Scientist: The target is the GM2 activator-like protein from Branchiostoma: MSTALKILALFLVAAAAAPPPTLEFNDINQLIKALEMPGVFMNDKFNEKPLKVRMSKWHVTDCGMPSDPVKINGTLMPDPLNINDEITGSFNVTPMVMVSSPLKTEVTIMKKVGSGMVKIPCISNLGSCSYDDLCSLIPLQPGDPCPSPLSDYNIPCTCPFKMGSYVLPPQSFYLPSGILPSWLVTGEYHGKAMLSSNGKALACRELTMSVVSS

The starting binder is: MKSRKEFFKIVIETLKEAEKGEESYIYEDDEVYFFAIGDFAFFLFENGSFILQFKGLVLEKDDKGIKAYVYDNNLEDLKKLREVIEKIFKKYKE

Folding the sequences together gives this model.
Amino acid sequence: MSTALKILALFLVAAAAAPPPTLEFNDINQLIKALEMPGVFMNDKFNEKPLKVRMSKWHVTDCGMPSDPVKINGTLMPDPLNINDEITGSFNVTPMVMVSSPLKTEVTIMKKVGSGMVKIPCISNLGSCSYDDLCSLIPLQPGDPCPSPLSDYNIPCTCPFKMGSYVLPPQSFYLPSGILPSWLVTGEYHGKAMLSSNGKALACRELTMSVVSS
Amino acid sequence: MKSRKEFFKIVIETLKEAEKGEESYIYEDDEVYFFAIGDFAFFLFENGSFILQFKGLVLEKDDKGIKAYVYDNNLEDLKKLREVIEKIFKKYKE
């Protein structure tokens, strides 16, 4: 029942997105000929007031169990997300157990390419990466001051993370220039993050979002 | 006929020429060979099918043919894509 409903919801979201204009060719030679005379790619069908390629709206689901002890919620705006412009984000993280090393984290990033989804491989901590202990990647030592805005709202930035409710209200920021390679940026993404420690599940979240660069 | 690795090498060389000075990204496993540089990303699958992405243009080739998905385009981008494709497949035939 719930699996079928999740599948239906995914189909409804995908059905709401109009596919891009598509051309078909029998072989490479036919493609090259079309590219030499690019009117096929630029005809009135493609050059009318642009079809907004309708990307999936920002959407987060809980892929974990109700008994998972770490609750995570958050928002990102605008939708679609424009990485060259101001981003506004918020989160509410509620660990019901102490979260400490090892904090295993598994991230899968899929990008819609053509008719399907392609897994973005892990390259220099970009893409679908797994971490045996996310705590060891924090560049701060226990006792170091947390950077603003985390410190302004008493949000911890080093392991272990005590039980509590950690709320970051809406904060606006810009991403550093060049943080993401240009081949990755614009598109529709589906992400999944699974957190666990010593074989015990802590949280699972799935995210569908659209990103633009303008 | 060139092997999958030989084809991948040709694609890497061609994309590096087209995107001189840009940072490149490479990944290989049993399922996929991946290379990206500048505005190009290339996925070569174990069955020989591939995806080439360039900005708003996506080419998907399998044993049935080629699909070009046009999310966005302009004459300059189409020309650059043509030049890359021509060069890749000219080298492939050599």

Colleague: All structures here are computed rather than measured, as is every judgment of whether binding rises, falls or holds.

Scientist: The first step is V32M, at a binder strand position with no steady target contact. Does it strengthen the binder's hold?

Colleague: Yes, it strengthens predicted binding. M32 reaches the target's P121, and binder F43 gains contact with target I120. The longer, flexible methionine probably spans a gap that valine cannot. This variant becomes the reference, the best design so far.

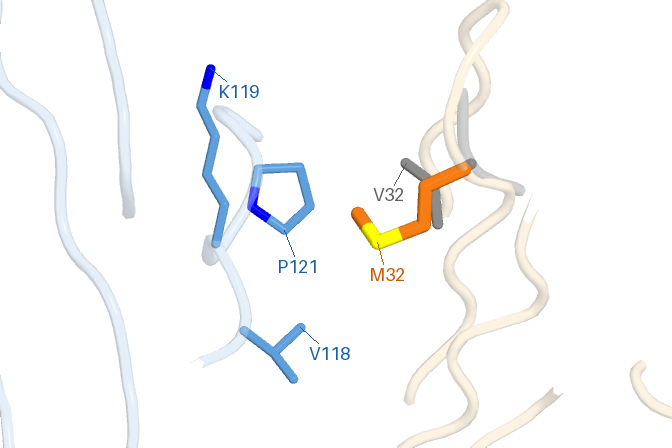
V32M near target V118, K119 and P121, with the old side chain gray, the new one orange and target residues blue. These views use one predicted model apiece and draw its polar contacts as dashes; the text goes by what most predictions agree on, which may be fewer bonds.

Scientist: Binder K67 lies against the target's E24. Would K67S make the binder better?

Colleague: Probably not; the prediction looks worse, so lysine stays. Serine only grazes target L23 and E24, and binder K61 loses target I28. Lysine's length and positive charge likely suit the acidic E24.

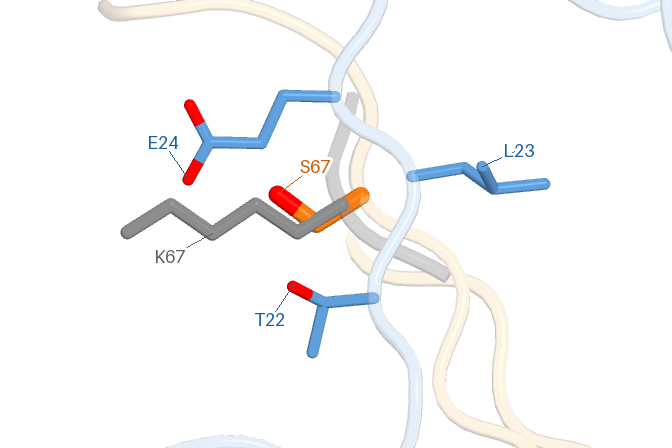
K67S beside target T22, L23 and E24.

Scientist: In a binder loop, D39 hydrogen-bonds to target S182. Does the D39E variant lose affinity?

Colleague: No, predicted affinity is preserved, and the reference stands. Glutamate just brushes target S182 and W183, and neither it nor the backbone of binder G38 keeps a bond to S182. Those bonds seem dispensable.

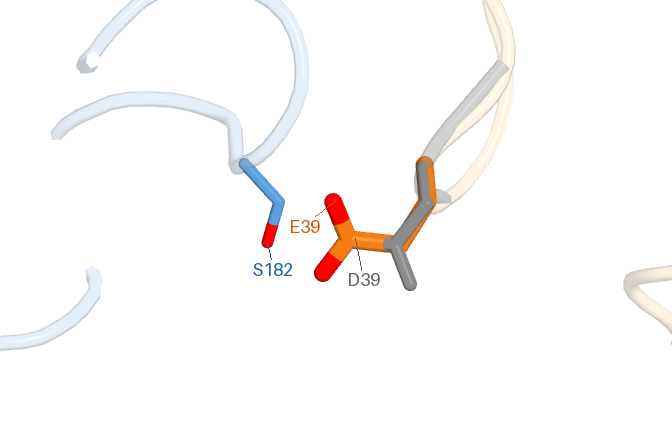
D39E beside target S182.

Scientist: Binder F34 rests against target P121, I123 and W183. Is binding better after F34Y, or not?

Colleague: It's predicted to be far worse, so F34 stays. Tyrosine touches the same residues, while binder D39 loses its bond to target S182 and binder Y69 leaves target S115. Those changes hardly explain so large a drop. Possibly the added hydroxyl is costly to bury in this nonpolar patch.

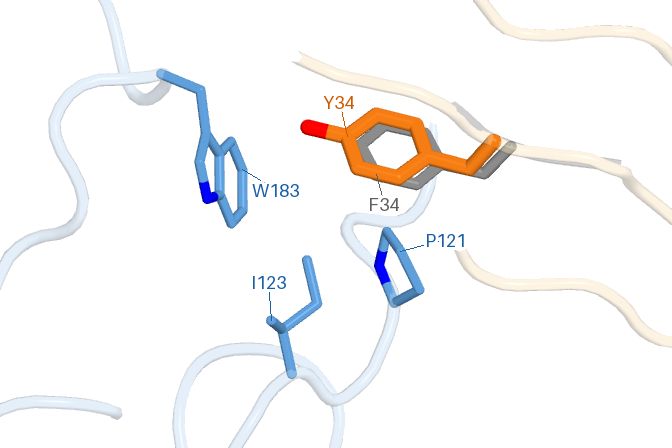
F34Y against target P121, I123 and W183.

Scientist: Binder E60 hydrogen-bonds to target S115. Say whether E60L hurts or helps.

Colleague: It hurts predicted binding and is dropped. Leucine finds no lasting partner. Binder I51 gains target V118, but binder V58, K61 and Y69 lose target V113, I28 and S115, respectively. Glutamate's bond, which leucine cannot make, may steady this stretch of the interface.

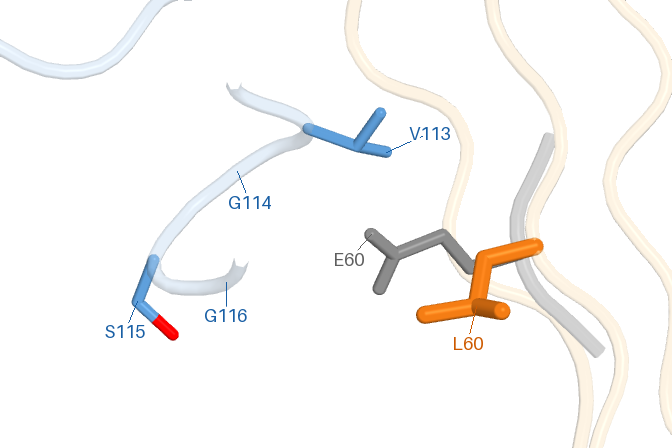
E60L near target V113, G114, S115 and G116.

Scientist: The binder's small A36 sits against target W183. Does A36R strengthen the hold?

Colleague: No, predicted binding gets far weaker, and the edit is discarded. The complex has no reliable modelled arrangement, so new contacts can't be read. A long, charged arginine probably doesn't fit where a methyl group meets the tryptophan.

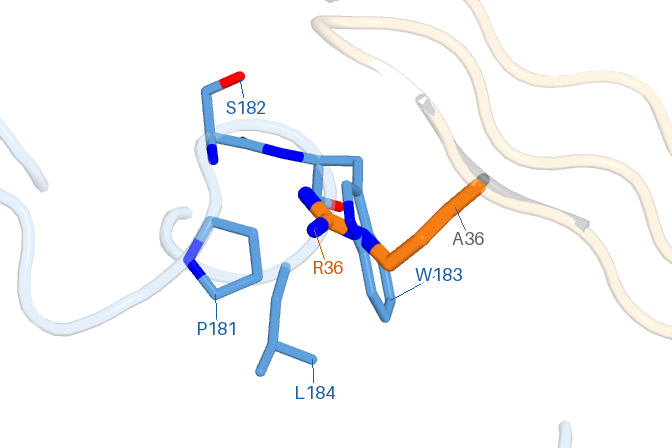
A36R laid onto the earlier design's pose, near target P181, S182, W183 and L184.

Scientist: Binder Q53 hydrogen-bonds to the backbone of target W183. Would Q53R improve the binder?

Colleague: Probably not; it looks far worse in the prediction, so Q53 stays. Again the binder's placement is too uncertain to read. Arginine may be too long to keep that bond, and its charge could repel the target's nearby K111.

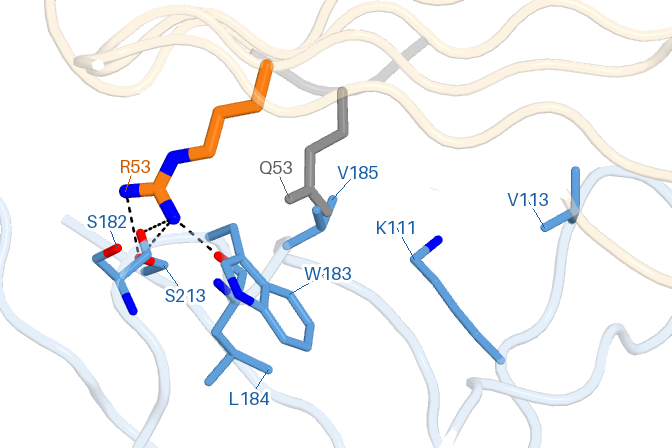
Q53R among target K111, V113, S182, W183, L184, V185 and S213.

Scientist: Binder Y27 covers target P121 and I123. Does Y27H cost affinity?

Colleague: No, computed affinity holds, and the reference is unchanged. Histidine touches both residues too, so a smaller, more polar ring seems sufficient here.

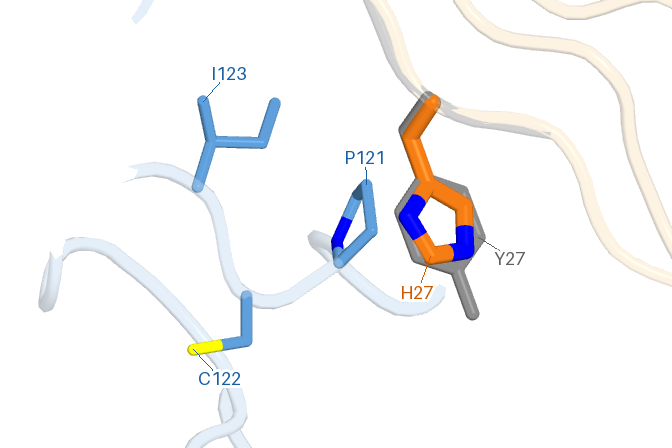
Y27H beside target P121, C122 and I123.

Scientist: Binder G65 only skims target F25 and N26. Is binding better after G65S?

Colleague: Not better; it's predicted to be about the same, so glycine remains. Serine meets target E24 and hydrogen-bonds to it, but binder I66 loses its side-chain contact with target F25. The gain and loss may cancel.

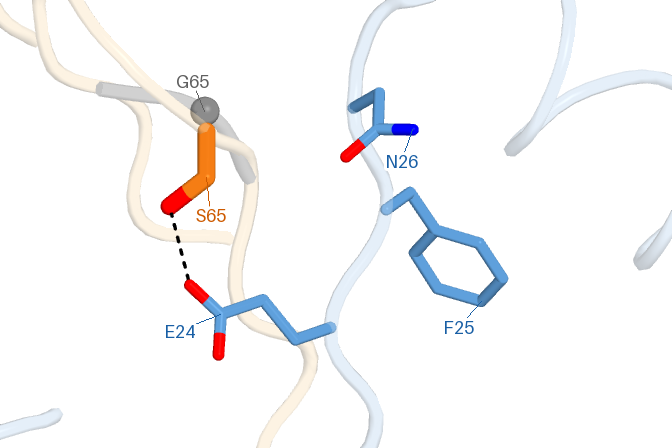
G65S near target E24, F25 and N26.

Scientist: Next is F34Y+I51L+K61Y. Binder F34 touches target P121, I123 and W183, while binder I51 meets target V113 and binder K61 meets target I28. Does the combination hurt or help?

Colleague: It hurts predicted binding badly, and none of it is kept. L51 and Y61 retain their partners, but target W183 loses contact with binder Y34 and Y25, along with its backbone bond to binder Q53. F34Y is the likely suspect, since it is so damaging alone. The other edits can't be judged separately.

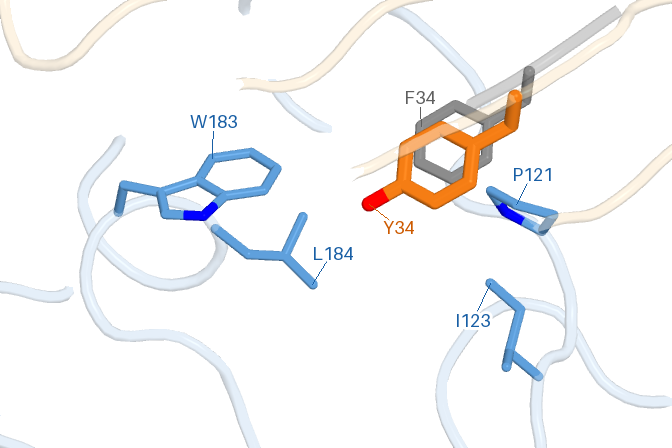
F34Y, one of this step's edits, near target P121, I123, W183 and L184.

Scientist: On a binder helix, L78 nestles against target F41 and M42. Does L78V tighten the hold?

Colleague: No, modelled binding gets weaker, so leucine stays. Valine touches target P38 and F41, but both it and binder L75 lose M42. Binder N73 gains a bond to target F41's backbone and binder I85 reaches target L35, without making up the loss. Valine is probably too short, and its branching suits a helix less well.

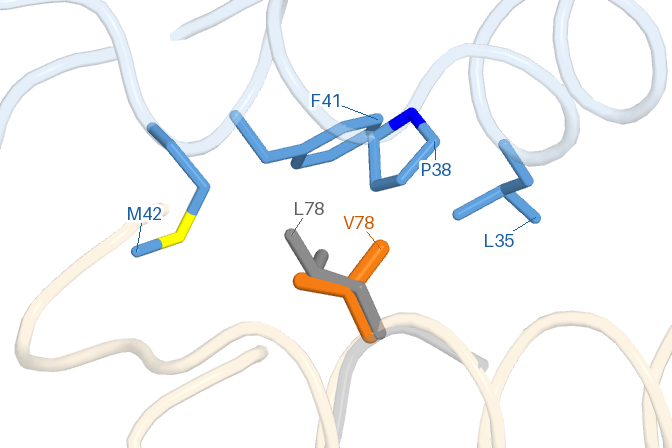
L78V facing target L35, P38, F41 and M42.

Scientist: Binder F43 leans on target V118 and I120. Would F43W make the binder better?

Colleague: Probably, yes; predicted binding improves, and this becomes the reference. W43 keeps target V118, trades I120 for V113 and hydrogen-bonds to the backbone of K119. Elsewhere, binder N73 bonds to target F41's backbone and binder L78 gains target P38. Tryptophan likely suits the spot by combining a broad nonpolar face with a ring NH that phenylalanine lacks.

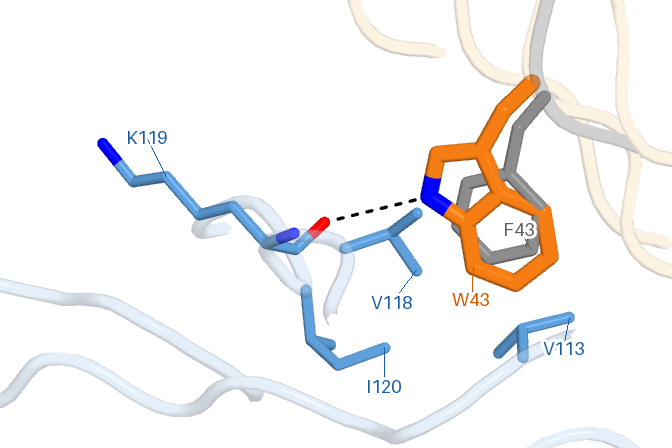
F43W beside target V113, V118, K119 and I120.

Scientist: Now Y25D+A36G+Y69F. Binder Y25 touches target I123, P181 and W183, binder A36 touches W183, and binder Y69 lies along target P20, T22, G114 and S115. Does this variant lose affinity?

Colleague: No, it gains predicted affinity, and all these edits enter the reference. D25 gives up P181 but keeps I123 and W183, and hydrogen-bonds to the latter. G36 hardly meets W183, and F69 keeps tyrosine's partners. Binder Y27 loses target I123, while binder G38 and D39 lose their bonds to target S182. The new bond or extra room around W183 might help, but no single edit can take the credit.

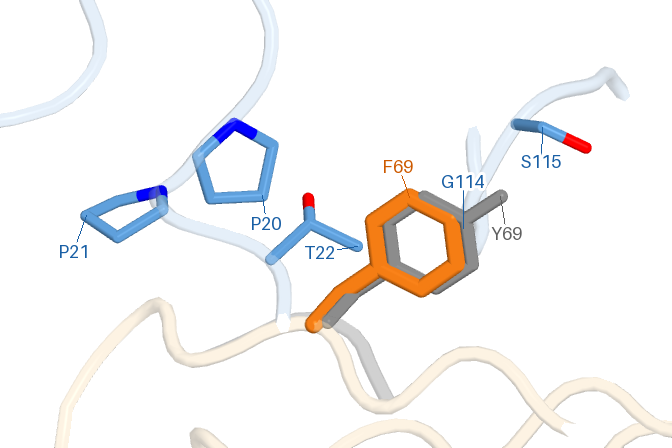
Y69F, one of this step's edits, beside target P20, P21, T22, G114 and S115.

Scientist: Binder I66 pairs its backbone with target F25, and its side chain meets target F25, D27, I28 and L31. Is binding better after I66V, or not?

Colleague: Not better; the prediction is essentially unchanged, so I66 remains. Valine loses side-chain contact with F25 and L31 but keeps D27, I28 and the backbone pairing, which may matter more.

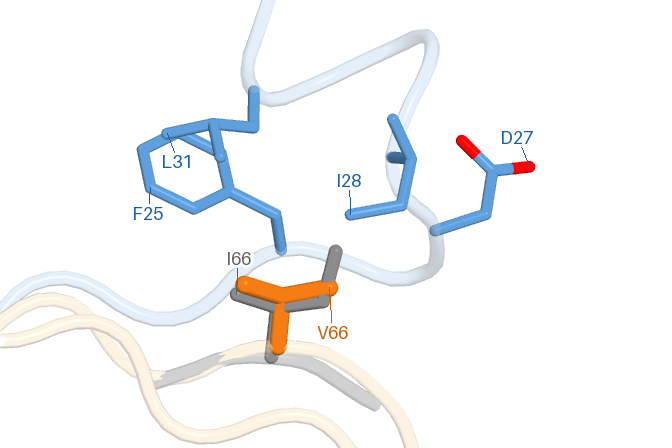
I66V near target F25, D27, I28 and L31.

Scientist: Binder I37 makes only glancing contact with target W183. Say whether I37V hurts or helps.

Colleague: Neither, by prediction, and the reference stands. Valine's contact is just as faint, so the missing methyl group probably contributes little.

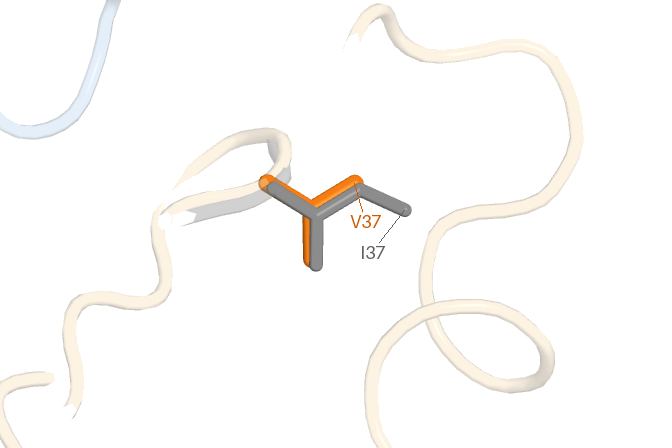
I37V, with no target residue close enough to be drawn.

Scientist: Then I37V+S49T+I66V. Binder I37 skims target W183, binder S49 has no steady partner, and binder I66 has its contacts with target F25, D27, I28 and L31. Does this strengthen the hold?

Colleague: No, predicted binding stays roughly where it was, and the edits aren't kept. Both valines behave as they do alone, and T49 makes no lasting contact either. These conservative swaps seem to leave the important contacts intact.

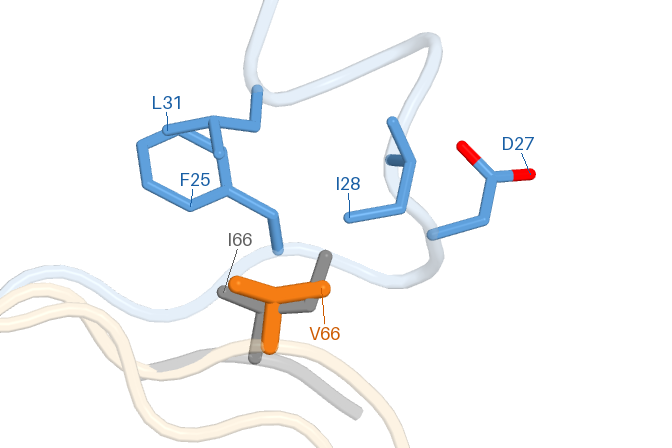
I66V, one of this step's edits, near target F25, D27, I28 and L31.

Scientist: Which design is best overall?

Colleague: The one carrying Y25D+V32M+A36G+F43W+Y69F. It has a confidently modelled interface and is predicted to bind far better than the start. Its sequence is: MKSRKEFFKIVIETLKEAEKGEESDIYEDDEMYFFGIGDFAFWLFENGSFILQFKGLVLEKDDKGIKAFVYDNNLEDLKKLREVIEKIFKKYKE

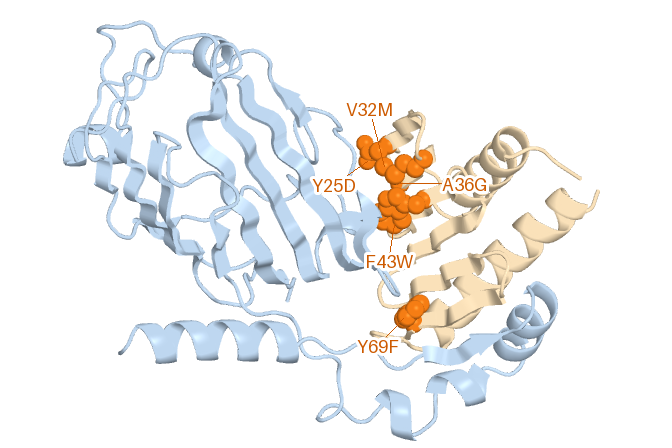
The whole final complex, with the target pale blue, the binder pale orange and side chains that differ from the start as orange spheres.

Scientist: So what does this target want from a binder?

Colleague: The predictions favor nonpolar cover for the target's P121, I123 and W183, with phenylalanine at binder position 34 and methionine at 32. Near W183 they favor a small residue at binder 36 and glutamine at 53. Along target V113 to K119, they favor binder W43, which adds a backbone hydrogen bond, and binder E60 to meet S115.

On the other side, binder I66, A68 and V70 pair backbones with target F25, L23 and P21, and lysine is preferred at binder 67 beside target E24. The binder's helix covers the target's helical patch, where L78 appears to have the reach for M42. Binder positions 27, 37, 39, 49, 65 and 66 tolerate the modest swaps tried.

The predictions argue against a hydroxyl on the binder's ring at 34, arginine at 36 or 53, leucine at 60, and shortening K67 or L78.